# Editing a minibinder for a DUF2442 protein

The target is a DUF2442 domain-containing protein from Bacillota.

Target sequence: MLRPTAVKVEAVCAYQILVEFDNGEKKYFDVEPYIQGEWYGKLRILEYFKKVTTDGFTVVWPDGQDICPDELYDLGKLVS

Starting binder: GLVDYSGLSREEKIRVLREYYERYKAYPPNENITEEEYLQKELLLEMLSDLAKEHPHDDEIIRMIHFVIKMLYIEMKAYEKRAAQ

Predicted structure:
């Protein structure tokens, strides 16, 4: 079964995002472990990191960096 | 039955990934997949998730995996909506 998908996101500090899922859950997600290599390394720039949005399935940054929907949900820390 | 990806070598998993990647590059996701296709794609989704963990630093492989996973989500969500009606 598919995991719930992201419907809202915002950056809340270096390098955390707050994600709201289509099932109503909100989770904090730590992006820092993903910020490696050339493609994802740009996320280390905080002004770029803050530009995160959702495409209705996951979170995405302007150049196309994203997080697997399964990992976003499974590894997120439930807020409420 | 369903094809089980758990016995595939890393090289075989990458070949499956490239086949799906090329297919989705050529044709948009099919929002009218069958139940059998849905169940098969659940297994593919698990294989791709495992493969991503094996290749965390290979940008090319990771980008292909993420692309295919997104395409699978589009198809499978459409199926779930139809099944709920």
């Amino acid at each position: 079964m598919l995991r719930p998908t992201a419907v809202k996101v915002e950056a809340v500090c270096a390098y955390q995002i707050l994600v709201e899922f289509d099932n109503g859950e909100k989770k904090y997600f730590d992006v820092e472990p993903y910020i490696q290599g050339e493609w994802y390394g740009k996320l280390r720039i905080l002004e770029y990191f803050k530009k995160v949005t959702t495409d209705g399935f996951t979170v995405v940054w302007p150049d196309g960096q994203d997080i697997c929907p399964d990992e976003l949900y499974d590894l997120g820390k439930l807020v409420s | 039955g369903l094809v089980d990806y758990s016995g595939l070598s890393r090289e075989e998993k990458i070949r499956v990934l490239r086949e799906y990647y090329e297919r989705y590059k050529a044709y948009p996701p099919n929002e009218n997949i069958t139940e059998e296709e849905y169940l098969q794609k659940e297994l593919l989704l698990e294989m791709l998730s495992d493969l991503a963990k094996e290749h965390p630093h290979d940008d090319e492989i990771i980008r292909m995996i993420h692309f295919v996973i997104k395409m699978l989500y589009i198809e499978m969500k459409a199926y779930e909506k139809r099944a709920a009606q």

Every structure and binding outcome here is a prediction, and nothing has been measured.

## 1. Position 62

Will changing I to V at position 62 weaken binding? No, the variant is predicted to bind far better. Both side chains rest against target Y40 from the binder's third helix, but valine is one carbon smaller. On the second helix, binder S49 and A52 gain packing against target D70 and C68, so the trim may let the binder seat more closely. This variant becomes the template, the best design so far, on which further edits are made.

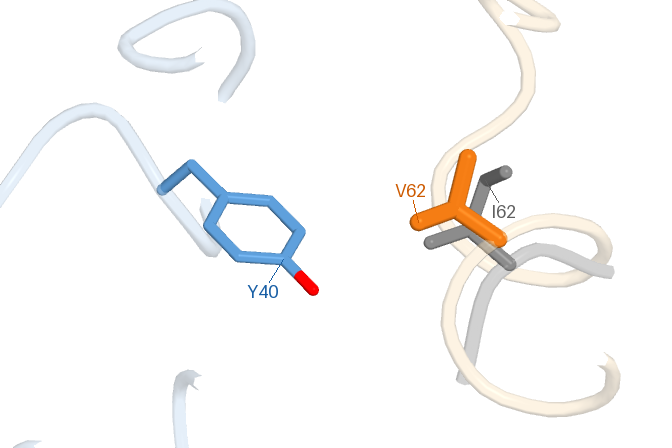
I to V at position 62 beside target Y40, with the old side chain gray, the new one orange and target residues blue. These views use one predicted model apiece and draw its polar contacts as dashes; the text follows the consensus of the predictions, so the two can differ.

## 2. Positions 49 and 55

What's the verdict on S to K at position 49 with H to I at position 55? Unfavourable, with weaker predicted binding. Lysine replaces serine's hydrogen bond to target D70 with a salt bridge, but sits near the positive target R3. In the binder's loop, isoleucine loses histidine's contacts with target Y34 and E71. Either edit could be responsible, and neither is kept.

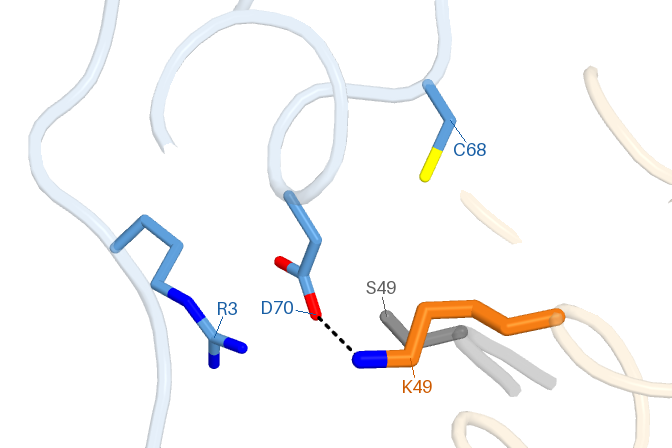
S to K at position 49, with target R3, C68 and D70.

## 3. Position 49

With only S to K at position 49, does the variant bind less well than the template? Yes, less well in the prediction. Lysine again pairs with target D70 and approaches R3, while binder A52 and K53 lose their packing against target C68 and E71. Its bulk and the nearby like charge probably outweigh the salt bridge. Serine stays.

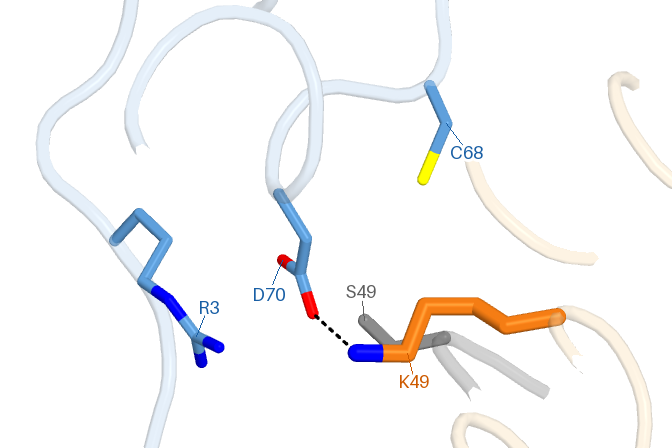
S to K at position 49, beside target R3, C68 and D70.

## 4. Position 52

Does A to E at position 52 make a better binder? No, it is predicted to be a poorer one. Alanine's methyl group tucks against target C68. Glutamate gives that up and puts a negative charge near target E71, and binder S49 lets go of target D70. Size and repulsion may both contribute, and the template keeps alanine.

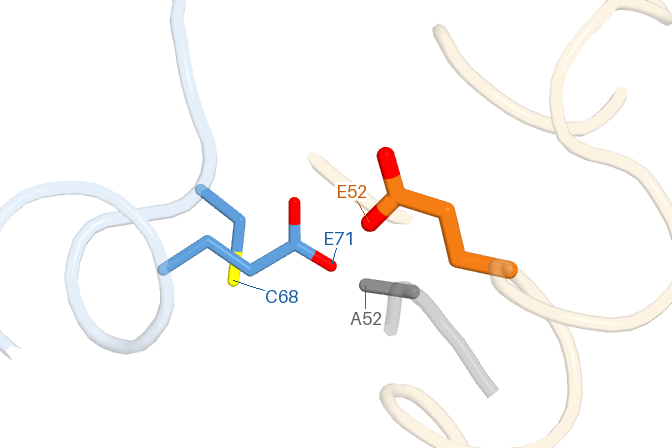
A to E at position 52, with target C68 and E71.

## 5. Position 59

Is D to T at position 59 an upgrade? No, it's a downgrade in predicted binding. From the third helix, aspartate hydrogen-bonds to the backbone of target E38 and W39. Threonine makes no lasting contact, probably because its shorter, neutral side chain cannot grip that loop as a carboxylate does. The edit is dropped.

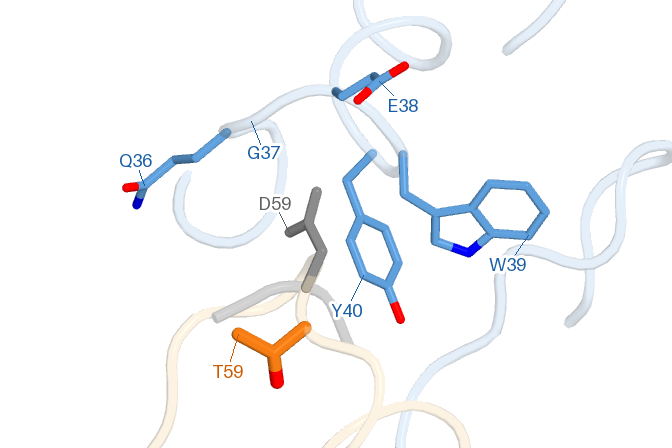
D to T at position 59, with the target stretch from Q36 to Y40.

## 6. Position 42

Is it true that E to L at position 42 loosens binding? True, the modelled binding is far weaker. Both residues only graze target M1 from the second helix, so the local contacts don't explain so large a drop. Farther along, binder S49 and A52 lose packing against target D70 and C68. Glutamate stays.

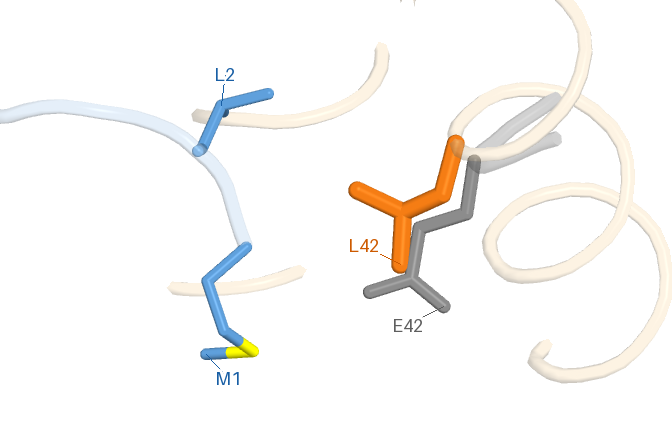
E to L at position 42, with target M1 and L2.

## 7. Positions 63 and 74

Will R to H at position 63 with I to M at position 74 bind worse? Yes, the pair is predicted to be worse. Both sit on the third helix. Methionine preserves isoleucine's contact with target F57, but histidine loses arginine's packing against target W39, and binder D59 loses its backbone hydrogen bonds there. That casts suspicion on position 63 without isolating it. Neither edit is kept.

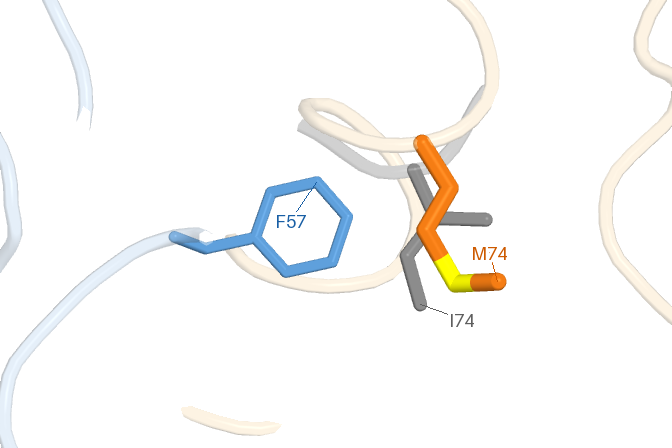
I to M at position 74, beside target F57.

## 8. Positions 55 and 74

What's the verdict on H to K at position 55 with I to F at position 74? Favourable: predicted binding improves. Lysine still lies against target Y34, adds a hydrogen bond to it, and replaces histidine's hydrogen bond to target E71 with a salt bridge. Phenylalanine meets target F57 as isoleucine does, now with an aromatic ring. Either could supply the gain, and both enter the template.

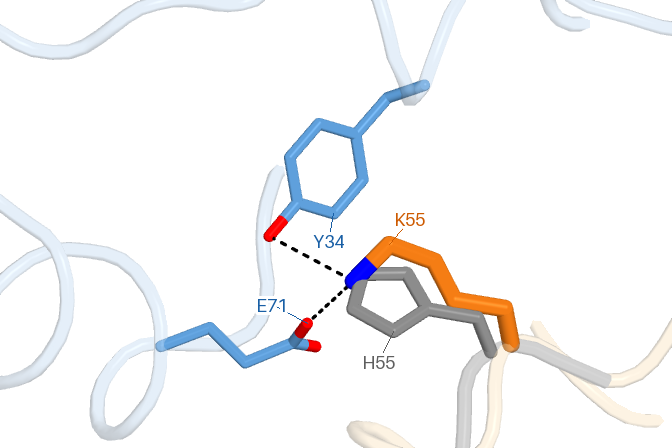
H to K at position 55, with target Y34 and E71.

## 9. Position 52

Does the variant with A to L at position 52 bind less well? Yes, far less well by prediction. Leucine still touches target C68, but binder S49 loses its hold on target D70, as in step 4. Because leucine is uncharged, the shared problem looks like size: a larger residue may prop the second helix away. Alanine stays.

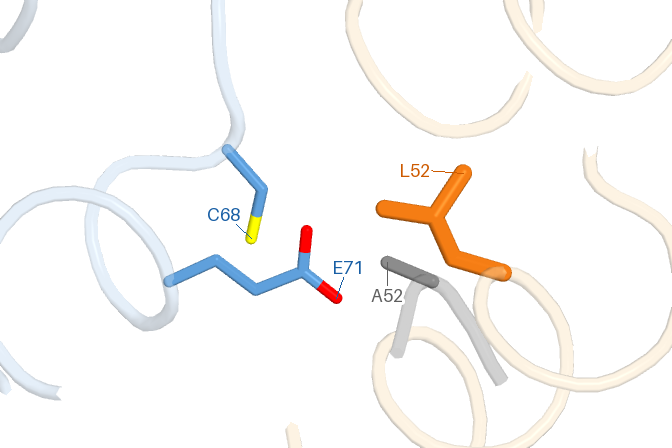
A to L at position 52, with target C68 and E71.

## 10. Position 70

Is the version with K to Q at position 70 a better binder than the template? No, its computed binding is poorer. From the third helix, lysine forms salt bridges with target D55 and D66 and leans on F57. With glutamine the binder adopts a different pose, where this residue meets target Y34, Y40 and D66 through C68. Those new contacts apparently don't compensate for the lost arrangement, and the edit is dropped.

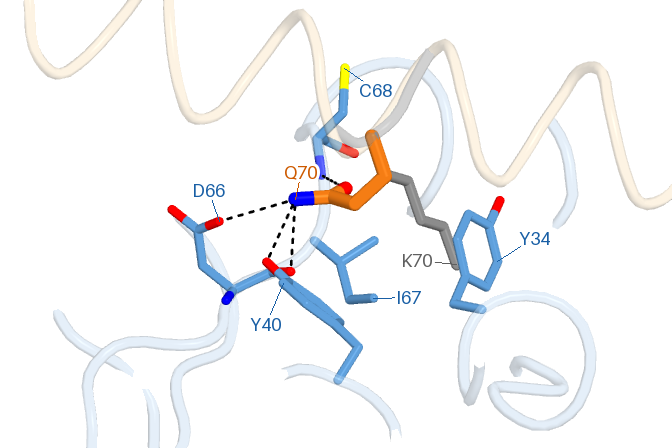
K to Q at position 70, with the old binder laid onto the new pose near target Y34, Y40, D66, I67 and C68.

## 11. Position 74

Is F to M at position 74 an upgrade? No, predicted binding goes down. Both residues touch target F57, though a rigid ring may suit it better than a flexible chain. Binder K55 also loses its hydrogen bond to target Y34, so the cause need not be local. Phenylalanine stays.

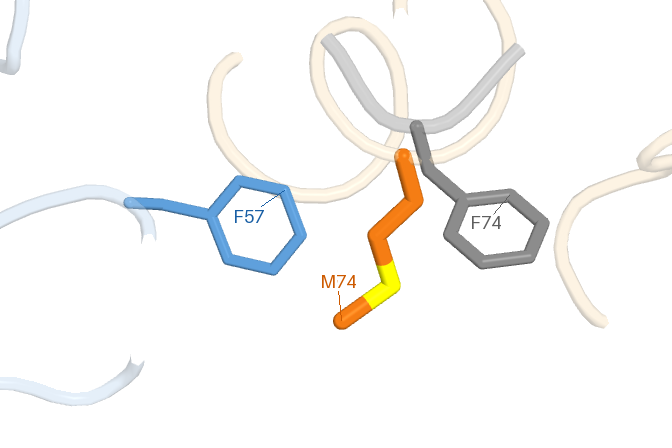
F to M at position 74, beside target F57.

## 12. Positions 52 and 66

Is it true that A to N at position 52 with H to Y at position 66 binds less tightly? True, far less tightly in the prediction. Asparagine trades packing against target C68 for a hydrogen bond to E71, and binder S49 again loses target D70. On the third helix, tyrosine keeps histidine's packing along target D66 to C68 and reaches Y40, but loses the hydrogen bond to D66. The effects can't be separated, and both edits are dropped.

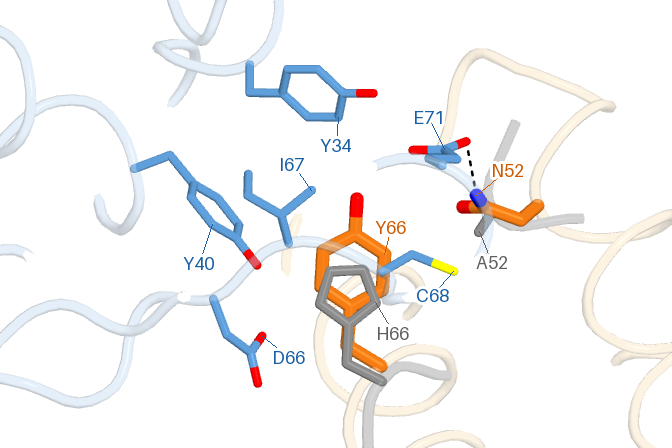
H to Y at position 66 and A to N at position 52, with target Y34, Y40, D66, I67, C68 and E71.

## 13. Positions 66 and 69

Will H to Y at position 66 with I to R at position 69 bind worse? Yes, it is predicted to be far worse. In the template, histidine holds target D66 and isoleucine rests against target P69. The variant can't be placed reliably, so its contacts are unknown. Putting a long, charged residue at a nonpolar contact is a plausible cost, though tyrosine may contribute. The template is unchanged.

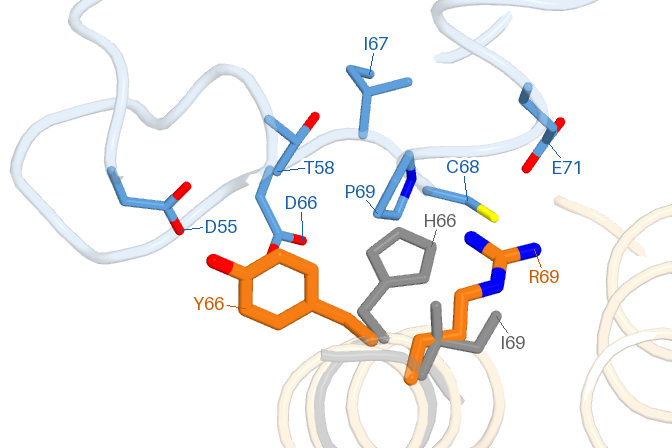
H to Y at position 66 and I to R at position 69, laid onto the template's pose near target D66, I67, C68 and P69.

## 14. Position 63

What's the verdict on R to H at position 63 alone? Unfavourable, with much weaker predicted binding. Arginine lies against target W39, while the shorter histidine finds no stable partner. As in step 7, binder D59 loses its hydrogen bond to the W39 backbone, suggesting that binder R63 and D59 secure this target loop together. Arginine stays.

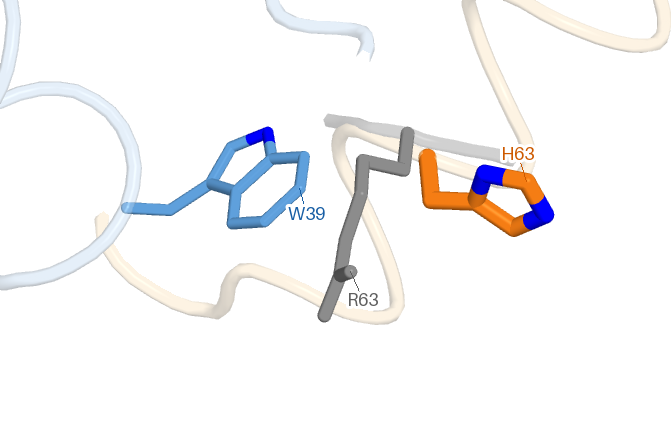
R to H at position 63, beside target W39.

## 15. Position 49

Does the variant with S to H at position 49 bind less well? Yes, its computed binding is far weaker. Histidine keeps serine's hydrogen bond and packing with target D70, but binder A52 and K53 come away from target C68 and E71. Lysine causes the same losses, which suggests there is little room here. The template keeps serine.

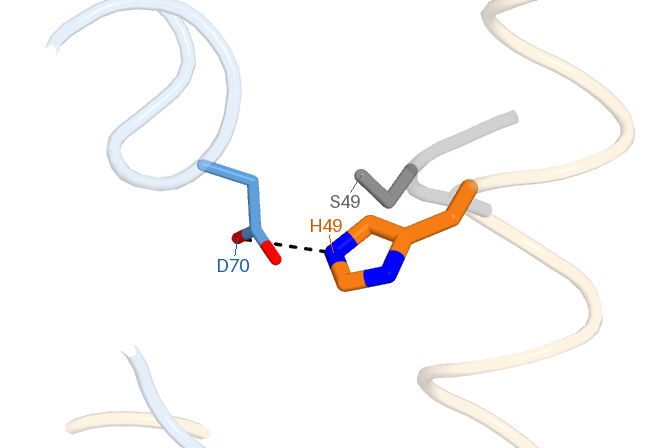
S to H at position 49, beside target D70.

## 16. Position 70

Does K to H at position 70 make a better binder? Yes, it is predicted to be the better binder. Histidine stays against target F57 but gives up the salt bridges to target D55 and D66. Binder F74 loses its own contact with F57, and binder E42 and K55 each lose a hydrogen bond. Meanwhile, binder L45, S49 and K53 gain contacts with target L2, R3 and D74, respectively. Better seating of the second helix may outweigh the losses, and the edit is kept.

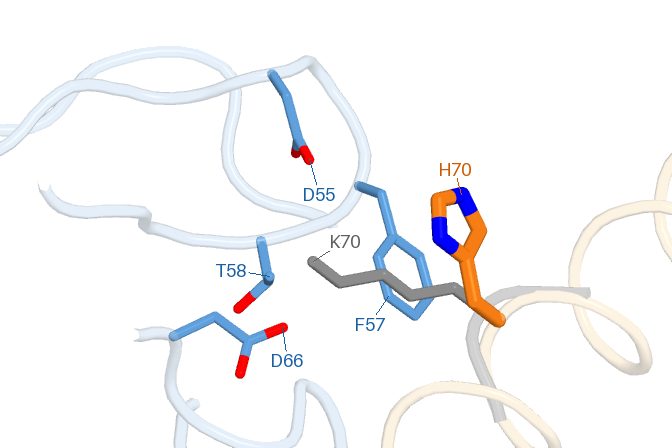
K to H at position 70, with target D55, F57, T58 and D66.

## What this target wants

The best design carries I to V at position 62, H to K at position 55, I to F at position 74 and K to H at position 70. It is predicted to bind far better than the start, with a confidently modelled interface.

Final binder: GLVDYSGLSREEKIRVLREYYERYKAYPPNENITEEEYLQKELLLEMLSDLAKEKPHDDEIVRMIHFVIHMLYFEMKAYEKRAAQ

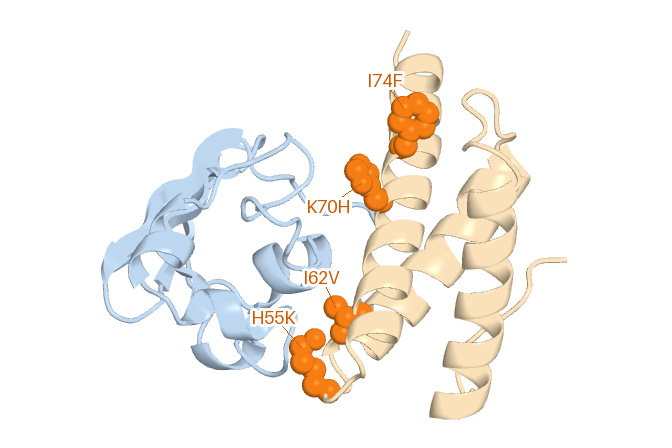
The final complex, with the target pale blue, the binder pale orange and side chains that differ from the start as orange spheres.

On the binder's third helix, the predictions favor a compact V62 against target Y40, with an acidic D59 and a long R63 holding target W39. Near target F57 they favor rings, H70 and F74, although only H70 touches it in the final model. Binder H66 and the nonpolar I69 cover target D66 to P69 and look worth keeping, though they are edited only in pairs. Binder Y73, M76 and K77 gather around target L2 but remain untested.

On the second helix, the predictions favor small residues: S49 at target D70 and A52 at target C68. They also prefer glutamate to leucine at position 42, for unclear reasons. In the following loop, a positive K55 complements target E71.

The predictions argue against bulk at binder positions 49 and 52, and against shortening the residues that hold target W39. An attractive new contact counts for little if its neighbors lose theirs.